# Designing a minibinder against prefoldin subunit 2

How can a small protein grip a site that mixes exposed strand backbone, greasy side chains and charges of both signs? Polar groups that give up water need new partners, while nonpolar surfaces need a close fit. Prefoldin subunit 2 from Galdieria poses this problem to a 67-residue minibinder.

Target sequence: MNQNAAASAESLSEKEIVSRYQTLKQQIQQIMIKIEEFENDKNEQELVLKQLLPLNDDRKCWRQVGSVLLEQTVGQVKPVLESTSKELQQTIQNLNEELRTKETEFLELKEKYKIREVDSSSLAAASSSQAPKP

Starting binder: VSALDALARRYEFIFIPPADDDDDPEDVEVLLVGAYGRSRRPTPEELAAIAELRREVIELERRRRAQ

Predicted starting complex, target first:
Amino acid sequence: MNQNAAASAESLSEKEIVSRYQTLKQQIQQIMIKIEEFENDKNEQELVLKQLLPLNDDRKCWRQVGSVLLEQTVGQVKPVLESTSKELQQTIQNLNEELRTKETEFLELKEKYKIREVDSSSLAAASSSQAPKP
Amino acid sequence: VSALDALARRYEFIFIPPADDDDDPEDVEVLLVGAYGRSRRPTPEELAAIAELRREVIELERRRRAQ
């Protein structure tokens, strides 16, 4: 059962390639999910801002934060929502940049090693594990 | 934990009582600011808590009108 451990330097690299491919794919999917969630939250905050726009800034409202109510005015709430919306936009932009970077790395890895997604990572693993062995 | 991560785990609501004291004090508008993160629909327990907070706003408005 001894085998050519020294001659299998390339097979060790192949295992690392498959692992990196799977990790990048998972990271891309997670980033895309986060972007969608934050875009939905941003859209909801912008809808509230639009509903507050025609109201007098002196109009009383209560902002629920956790389990407490804060007495405020529309004029006090608008800047808080605008600030949060801007933070969401910046976070979405940062995530899109990270996504683009990960997608580029993913495509480069896929092209360099001729990886094909044919409904089974086993096909790529089978290619790398067909080194004779015992 | 970033402030954005903390916000992403919470719902925020805004309760707006009617502007005119002649309007029904129970006509409190509820606006959903949003839930950062995965949960975009409140659970029944969260809905009950929101309804309780809405009742508090109604009571505060009734007390204000009585002064």

All structures and binding outcomes here are computed predictions, not laboratory measurements. Mutations are always in the binder, and the contact partners named belong to the target. Each trial alters the best design so far, called the reference, and is compared with it.

## The first strand and second helix

Trial 1. What do E12Q, R40Q and L53M do? Binder E12 forms a salt bridge with target R63, R40 has no lasting partner, and L53 grazes target Q64 and L69.

Result: Predicted affinity is about unchanged, and the reference stays. Q12 loses the salt bridge while M53 packs against Q64, so either these effects offset each other or both are small.

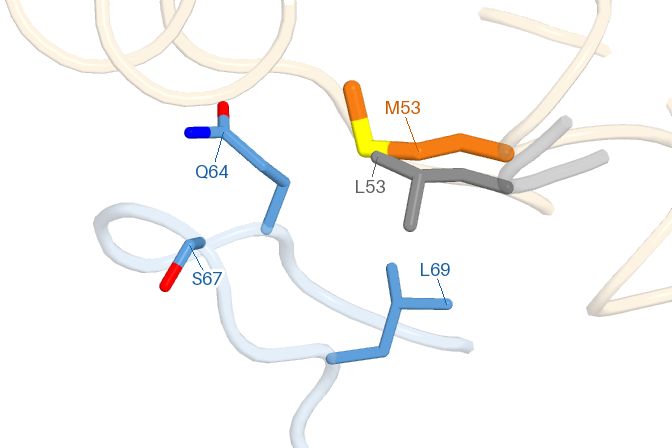
L53M near target Q64, S67 and L69, with the old side chain gray, the new one orange and target residues blue. Each close-up shows one of several predicted models, with close polar atoms joined by dashes; the text goes by what most predictions agree on, which may be fewer bonds.

Trial 2. How do L53H, E56D and R64Y fare? In the second helix, L53 and E56 brush the target around L69, and binder R64 lies near the similarly charged target K60.

Result: The set is expected to enhance affinity and becomes the reference. The pose shifts, H53 packs against target Q64, and neither D56 nor Y64 holds a steady contact. Relief of charge repulsion may help, though no mutation is isolated.

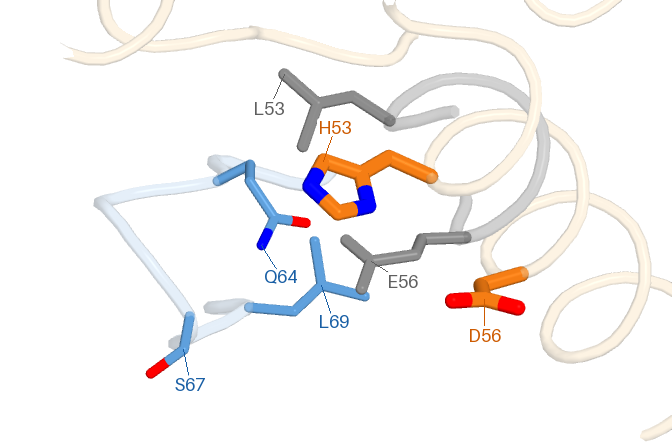
L53H and E56D near target Q64, S67 and L69.

Trial 3. What follows from E26D, E29P and H53L? Binder E26 has no regular partner, E29 grazes target Q51, and H53 rests on target Q64.

Result: A large predicted loss rules this variant out. No reliable pose emerges, so contacts cannot explain it. Proline removes a backbone hydrogen-bond donor and may disrupt the second strand.

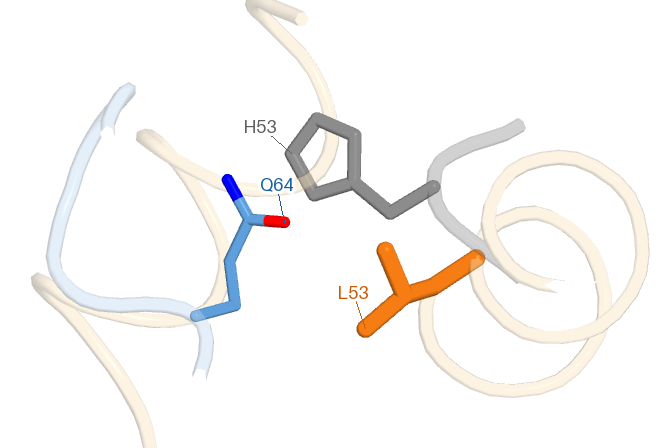
H53L beside target Q64, overlaid on the reference pose.

## Position 12 and the loop after the second strand

Trial 4. What happens with E12R, E29D and Y36G? Binder E12 pairs with target R63 and packs on V65, while E29 and Y36 only skim target Q51 and T84, respectively.

Result: These mutations are expected to reduce affinity greatly and are dropped. R12 lies against R63, probably turning attraction into repulsion. D29 has no stable contact, and G36 may loosen the loop.

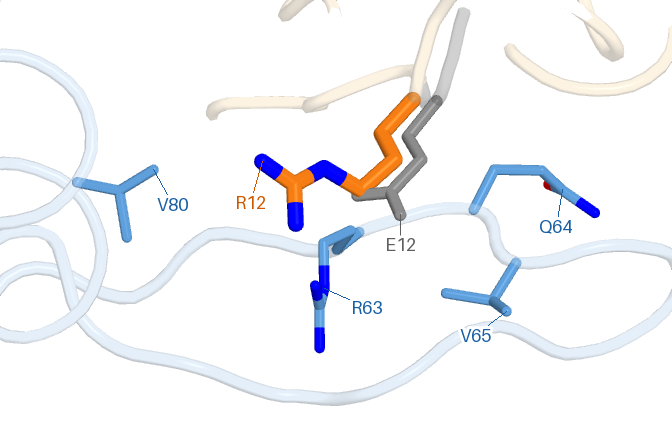
E12R near target R63, Q64, V65 and V80.

Trial 5. What if E12R comes with Y36H? Again, the outgoing residues bridge to target R63 and graze target T84.

Result: The pair gives a predicted loss and is not kept. In a shifted pose, R12 leaves R63 and only brushes target Q45 and T84, while H36 skims F38 and D41. Both arginine variants suggest that positive charge suits position 12 poorly.

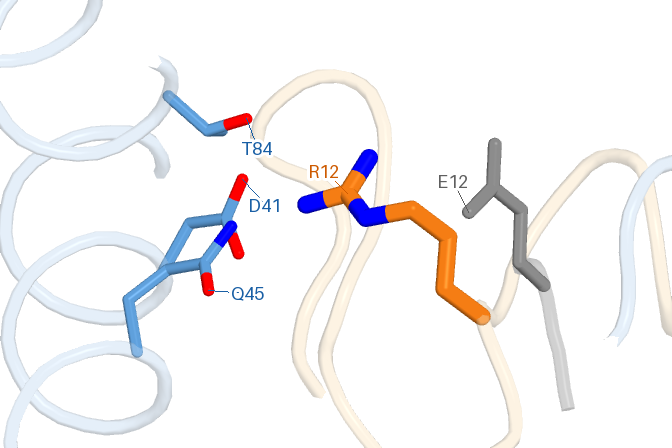
E12R with target D41, Q45 and T84, the old binder overlaid on the new pose.

Trial 6. How does the binder respond to E12F, F15W and H53D? E12 meets target R63 and V65, F15 pairs its backbone with target W62 and packs on W62 and Q64, and H53 also touches Q64.

Result: Affinity is expected to fall, so the reference stands. F12 packs on R63 and V65, and both W15 and D53 hydrogen-bond to Q64. These bonds may not repay the cost of replacing a polar partner for R63 with a nonpolar ring.

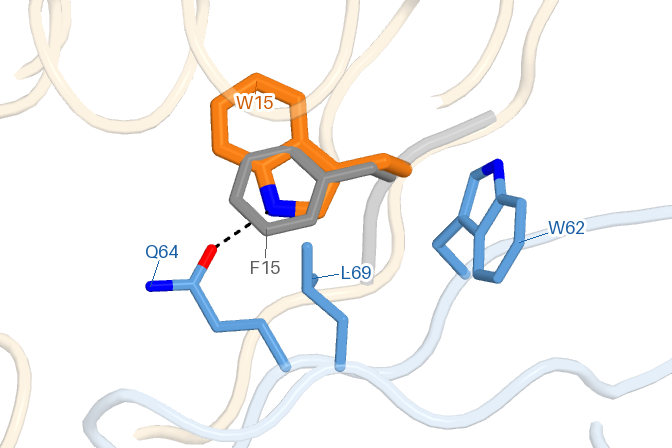
F15W among target W62, Q64 and L69.

Trial 7. What comes of E12H, Y36K and S39H? Binder E12 bridges to target R63, Y36 grazes T84, and S39 hydrogen-bonds to Q45.

Result: This is a predicted loss, and nothing carries forward. H12 turns to target L81 and T84, K36 makes only glancing contacts, and H39 bonds to D41. Binder R38 loses its salt bridge with D41, so weaker charge pairing in both regions may contribute.

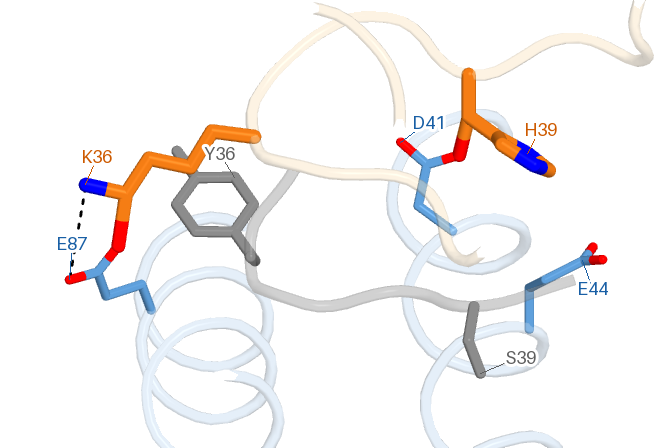
S39H and Y36K near target D41, E44 and E87, the old binder overlaid on the new pose.

Trial 8. Where do V33F, Y36H and S39H lead? Binder V33 packs on target L81, Y36 skims T84, and S39 bonds to Q45.

Result: The combination is expected to reduce affinity and is set aside. F33 reaches target Q45, V48 and L81, H36 grazes D41, and H39 lies on N40 and E44. The pose shifts and the first strand loses some packing, perhaps to accommodate the added bulk.

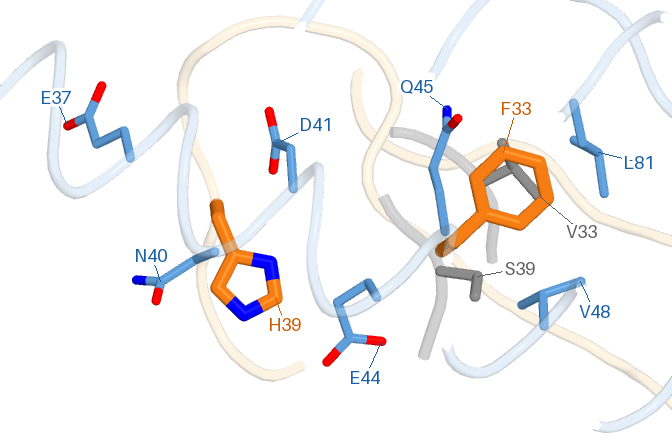
S39H and V33F near target N40, E44, Q45, V48 and L81, the old binder overlaid on the new pose.

## The two strands and their flanking loops

Trial 9. What is the effect of A19Q, L31K and Y36H? Binder A19 touches target R59, L31 packs on V48 and L52, and Y36 brushes T84.

Result: A predicted gain makes this the reference. Q19 stays on R59 and H36 skims D41. K31 packs on V48 and Q51 and hydrogen-bonds to Q51, so lysine's greasy stem and polar tip may suit this mixed patch. Y36H has now appeared in both gains and losses, leaving its own effect unclear.

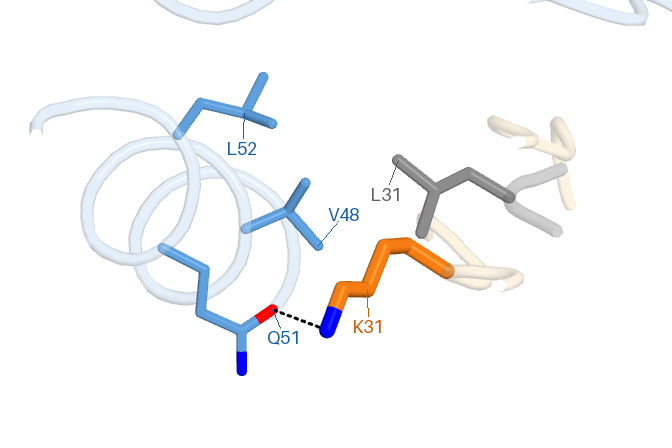
L31K beside target V48, Q51 and L52.

Trial 10. How do F13M, G34S and A35R compare? Binder F13 packs on target Q64 and pairs with its backbone, the G34 backbone bonds to target E44 and Q45, and A35 has no consistent contact.

Result: They are expected to reduce affinity and are discarded. M13 keeps the same contacts, and R35 finds no partner. S34 gains a bond to D41 but loses the one to Q45. The site may prefer glycine's close approach, or the ring at 13.

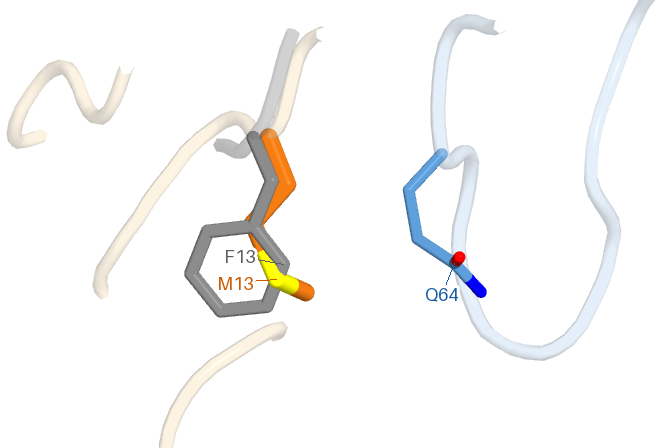
F13M beside target Q64.

Trial 11. What changes with P17I and L32M? Binder P17 packs on target W62 and bonds through its backbone to R59, while L32 grazes V48.

Result: The pair is expected to enhance affinity and becomes the reference. I17 keeps those contacts and adds packing and a backbone hydrogen bond with target K60, while M32 still only grazes V48. Unlike proline, isoleucine has a backbone NH, which may extend the strand pairing.

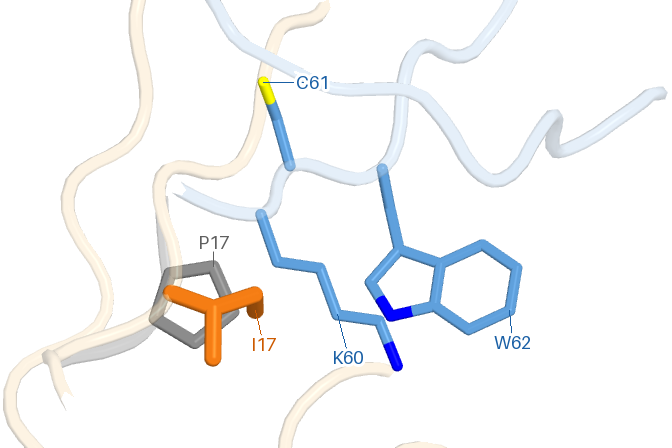
P17I near target K60, C61 and W62.

Trial 12. What do F13D, F15W and K31E bring? Binder F13 pairs with target Q64, F15 pairs with W62 and packs on W62 and L69, and K31 meets V48 and Q51.

Result: The predicted loss is large, and the reference holds. The model finds no trustworthy pose from which to read a cause. Aspartate generally favors strands poorly and could weaken the pairing edge.

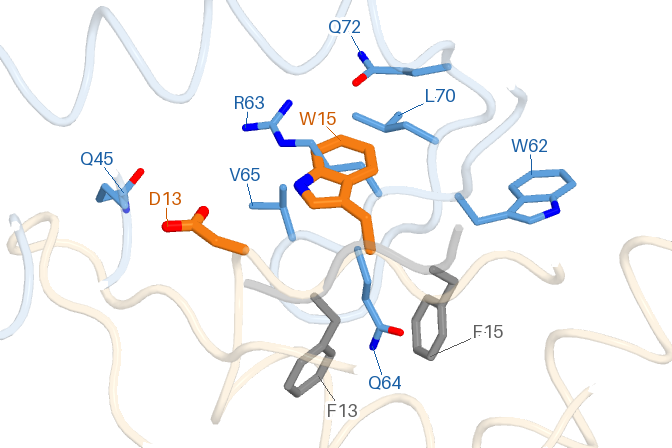
F15W and F13D near target W62, R63, Q64 and V65, overlaid on the reference pose.

Trial 13. What if I17P and Q19A restore the starting residues? Binder I17 contacts target R59, K60 and W62, and Q19 rests on R59.

Result: Expected affinity is essentially level, so I17 and Q19 stay. P17 gives up the K60 contacts, and A19 still touches R59. The extra backbone bond therefore seems dispensable, which cautions against crediting it for the predicted gain in trial 11.

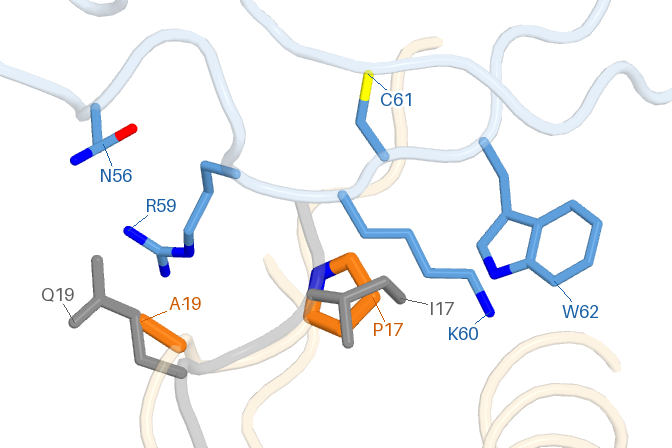
I17P and Q19A near target N56, R59, K60, C61 and W62.

Trial 14. How do E12D, Q19E and R38A play out? Binder E12 contacts target R63 and V65, Q19 packs on R59, and R38 brushes D41.

Result: A loss is predicted, and the variant is dropped. D12 keeps the charge but appears too short to hold the salt bridge. E19 and A38 retain their predecessors' contacts, although binder S39 loses its hydrogen bond to D41.

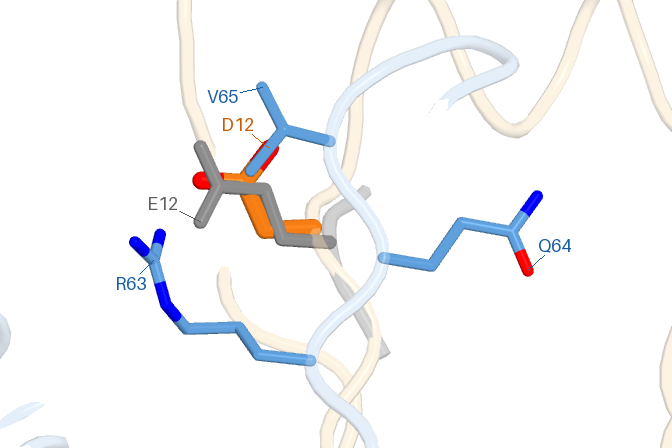
E12D near target R63, Q64 and V65.

Trial 15. What about I17V, V33H and G34Y? Binder I17 packs on target K60 and W62, V33 on Q45, V48 and L81, and the G34 backbone bonds to E44 and Q45.

Result: The set is expected to reduce affinity and is not adopted. V17 no longer packs on W62, while H33 adds a bond to Q45. Y34 lies on D41 and L88, but backbone bonds from binder positions 34 and 37 disappear, suggesting that bulk pushes this segment away.

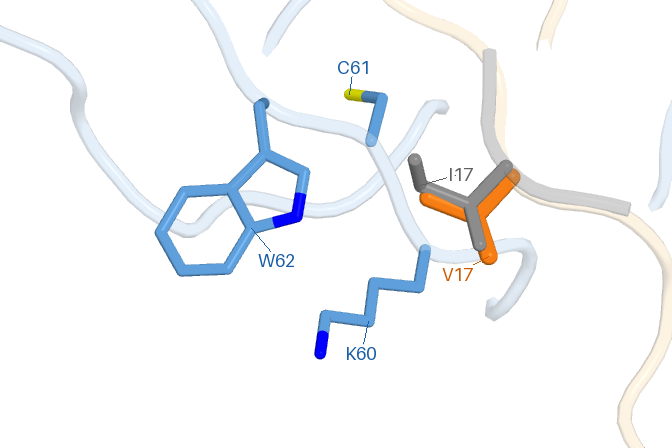
I17V near target K60, C61 and W62.

Trial 16. What happens when F13M joins S39G? Binder F13 lies along target Q64, and S39 hydrogen-bonds to target D41.

Result: A large predicted loss leaves the reference in place. M13 again preserves the Q64 contacts, whereas G39 loses the D41 bond and merely grazes E44. A looser loop is a plausible cause, but both F13M variants fare poorly, so methionine may share the blame.

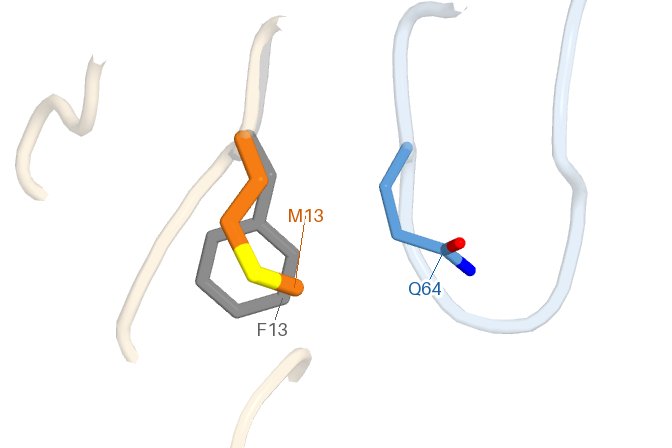
F13M next to target Q64.

## The face around target K60 to V65

Trial 17. What do E12Q and E61D do together? Binder E12 bridges to target R63 and packs on V65. Binder E61 packs on and bridges to target K60, and hydrogen-bonds to W62.

Result: Little change in affinity is predicted, and the reference remains. Q12 hydrogen-bonds to R63 and still touches V65, while D61 keeps the salt bridge and hydrogen bond. Together with trial 1, this suggests that position 12 can do without a charge.

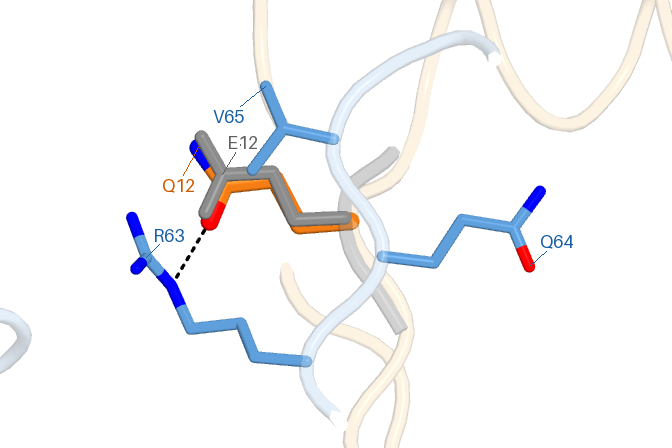
E12Q near target R63, Q64 and V65.

Trial 18. What follows from F15V, I17D and H53Y? Binder F15 packs on target W62 and L69, I17 on K60 and W62, and H53 both packs on and bonds to Q64.

Result: The mutations are expected to reduce affinity sharply and are rejected. Backbone pairing survives, but V15 loses L69, D17 loses W62, and Y53 keeps only the hydrogen bond. Binder V57 also leaves W62, so thinner nonpolar packing is the likely cost.

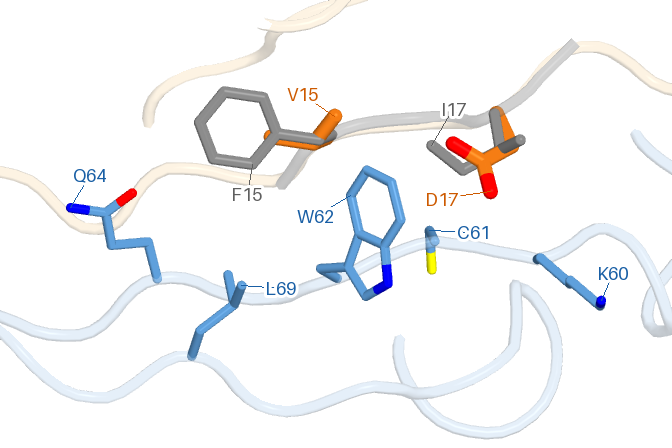
I17D and F15V near target K60, C61, W62, Q64 and L69.

## The whole interface

The best design comes from trial 11 and carries P17I, A19Q, L31K, L32M, Y36H, L53H, E56D and R64Y. Its interface is modelled with confidence, and it shows a large predicted gain over the start.

Final binder: VSALDALARRYEFIFIIPQDDDDDPEDVEVKMVGAHGRSRRPTPEELAAIAEHRRDVIELERRYRAQ

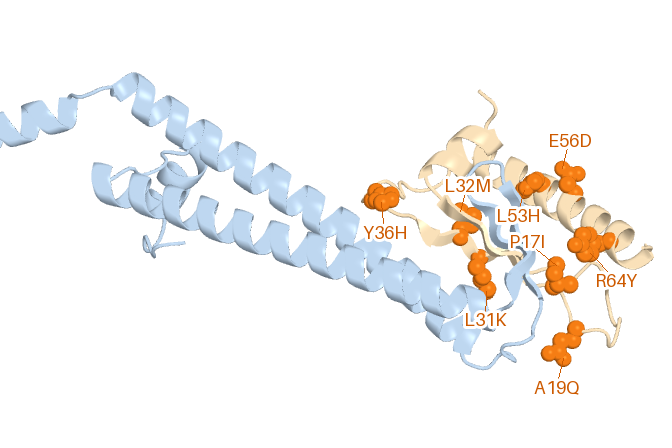
The final complex, with the target pale blue, the binder pale orange and side chains that differ from the start as orange spheres.

Because mutations come in groups, preferences at single positions remain inferences. The predictions favor a binder strand that pairs with the backbone of target W62 and Q64, with phenylalanine at 13 and 15 and isoleucine at 14 and 16. Target W62 is covered by binder F15, I17, V57, L60 and Y64, the last also bonding to target E71 in the final model. Proline is tolerated at 17.

Around this core, the predictions favor glutamate or glutamine at 12 by target R63, histidine at 53 against Q64, and an acidic residue at 61 opposite K60. Along the target helix, they favor lysine at 31, compact valine at 33, glycine at 34, and serine at 39 bonding to D41.

They argue against arginine, aspartate or rings at 12, added bulk at 33, 34 or 39, loss of the serine hydroxyl at 39, and stripping nonpolar cover from target W62.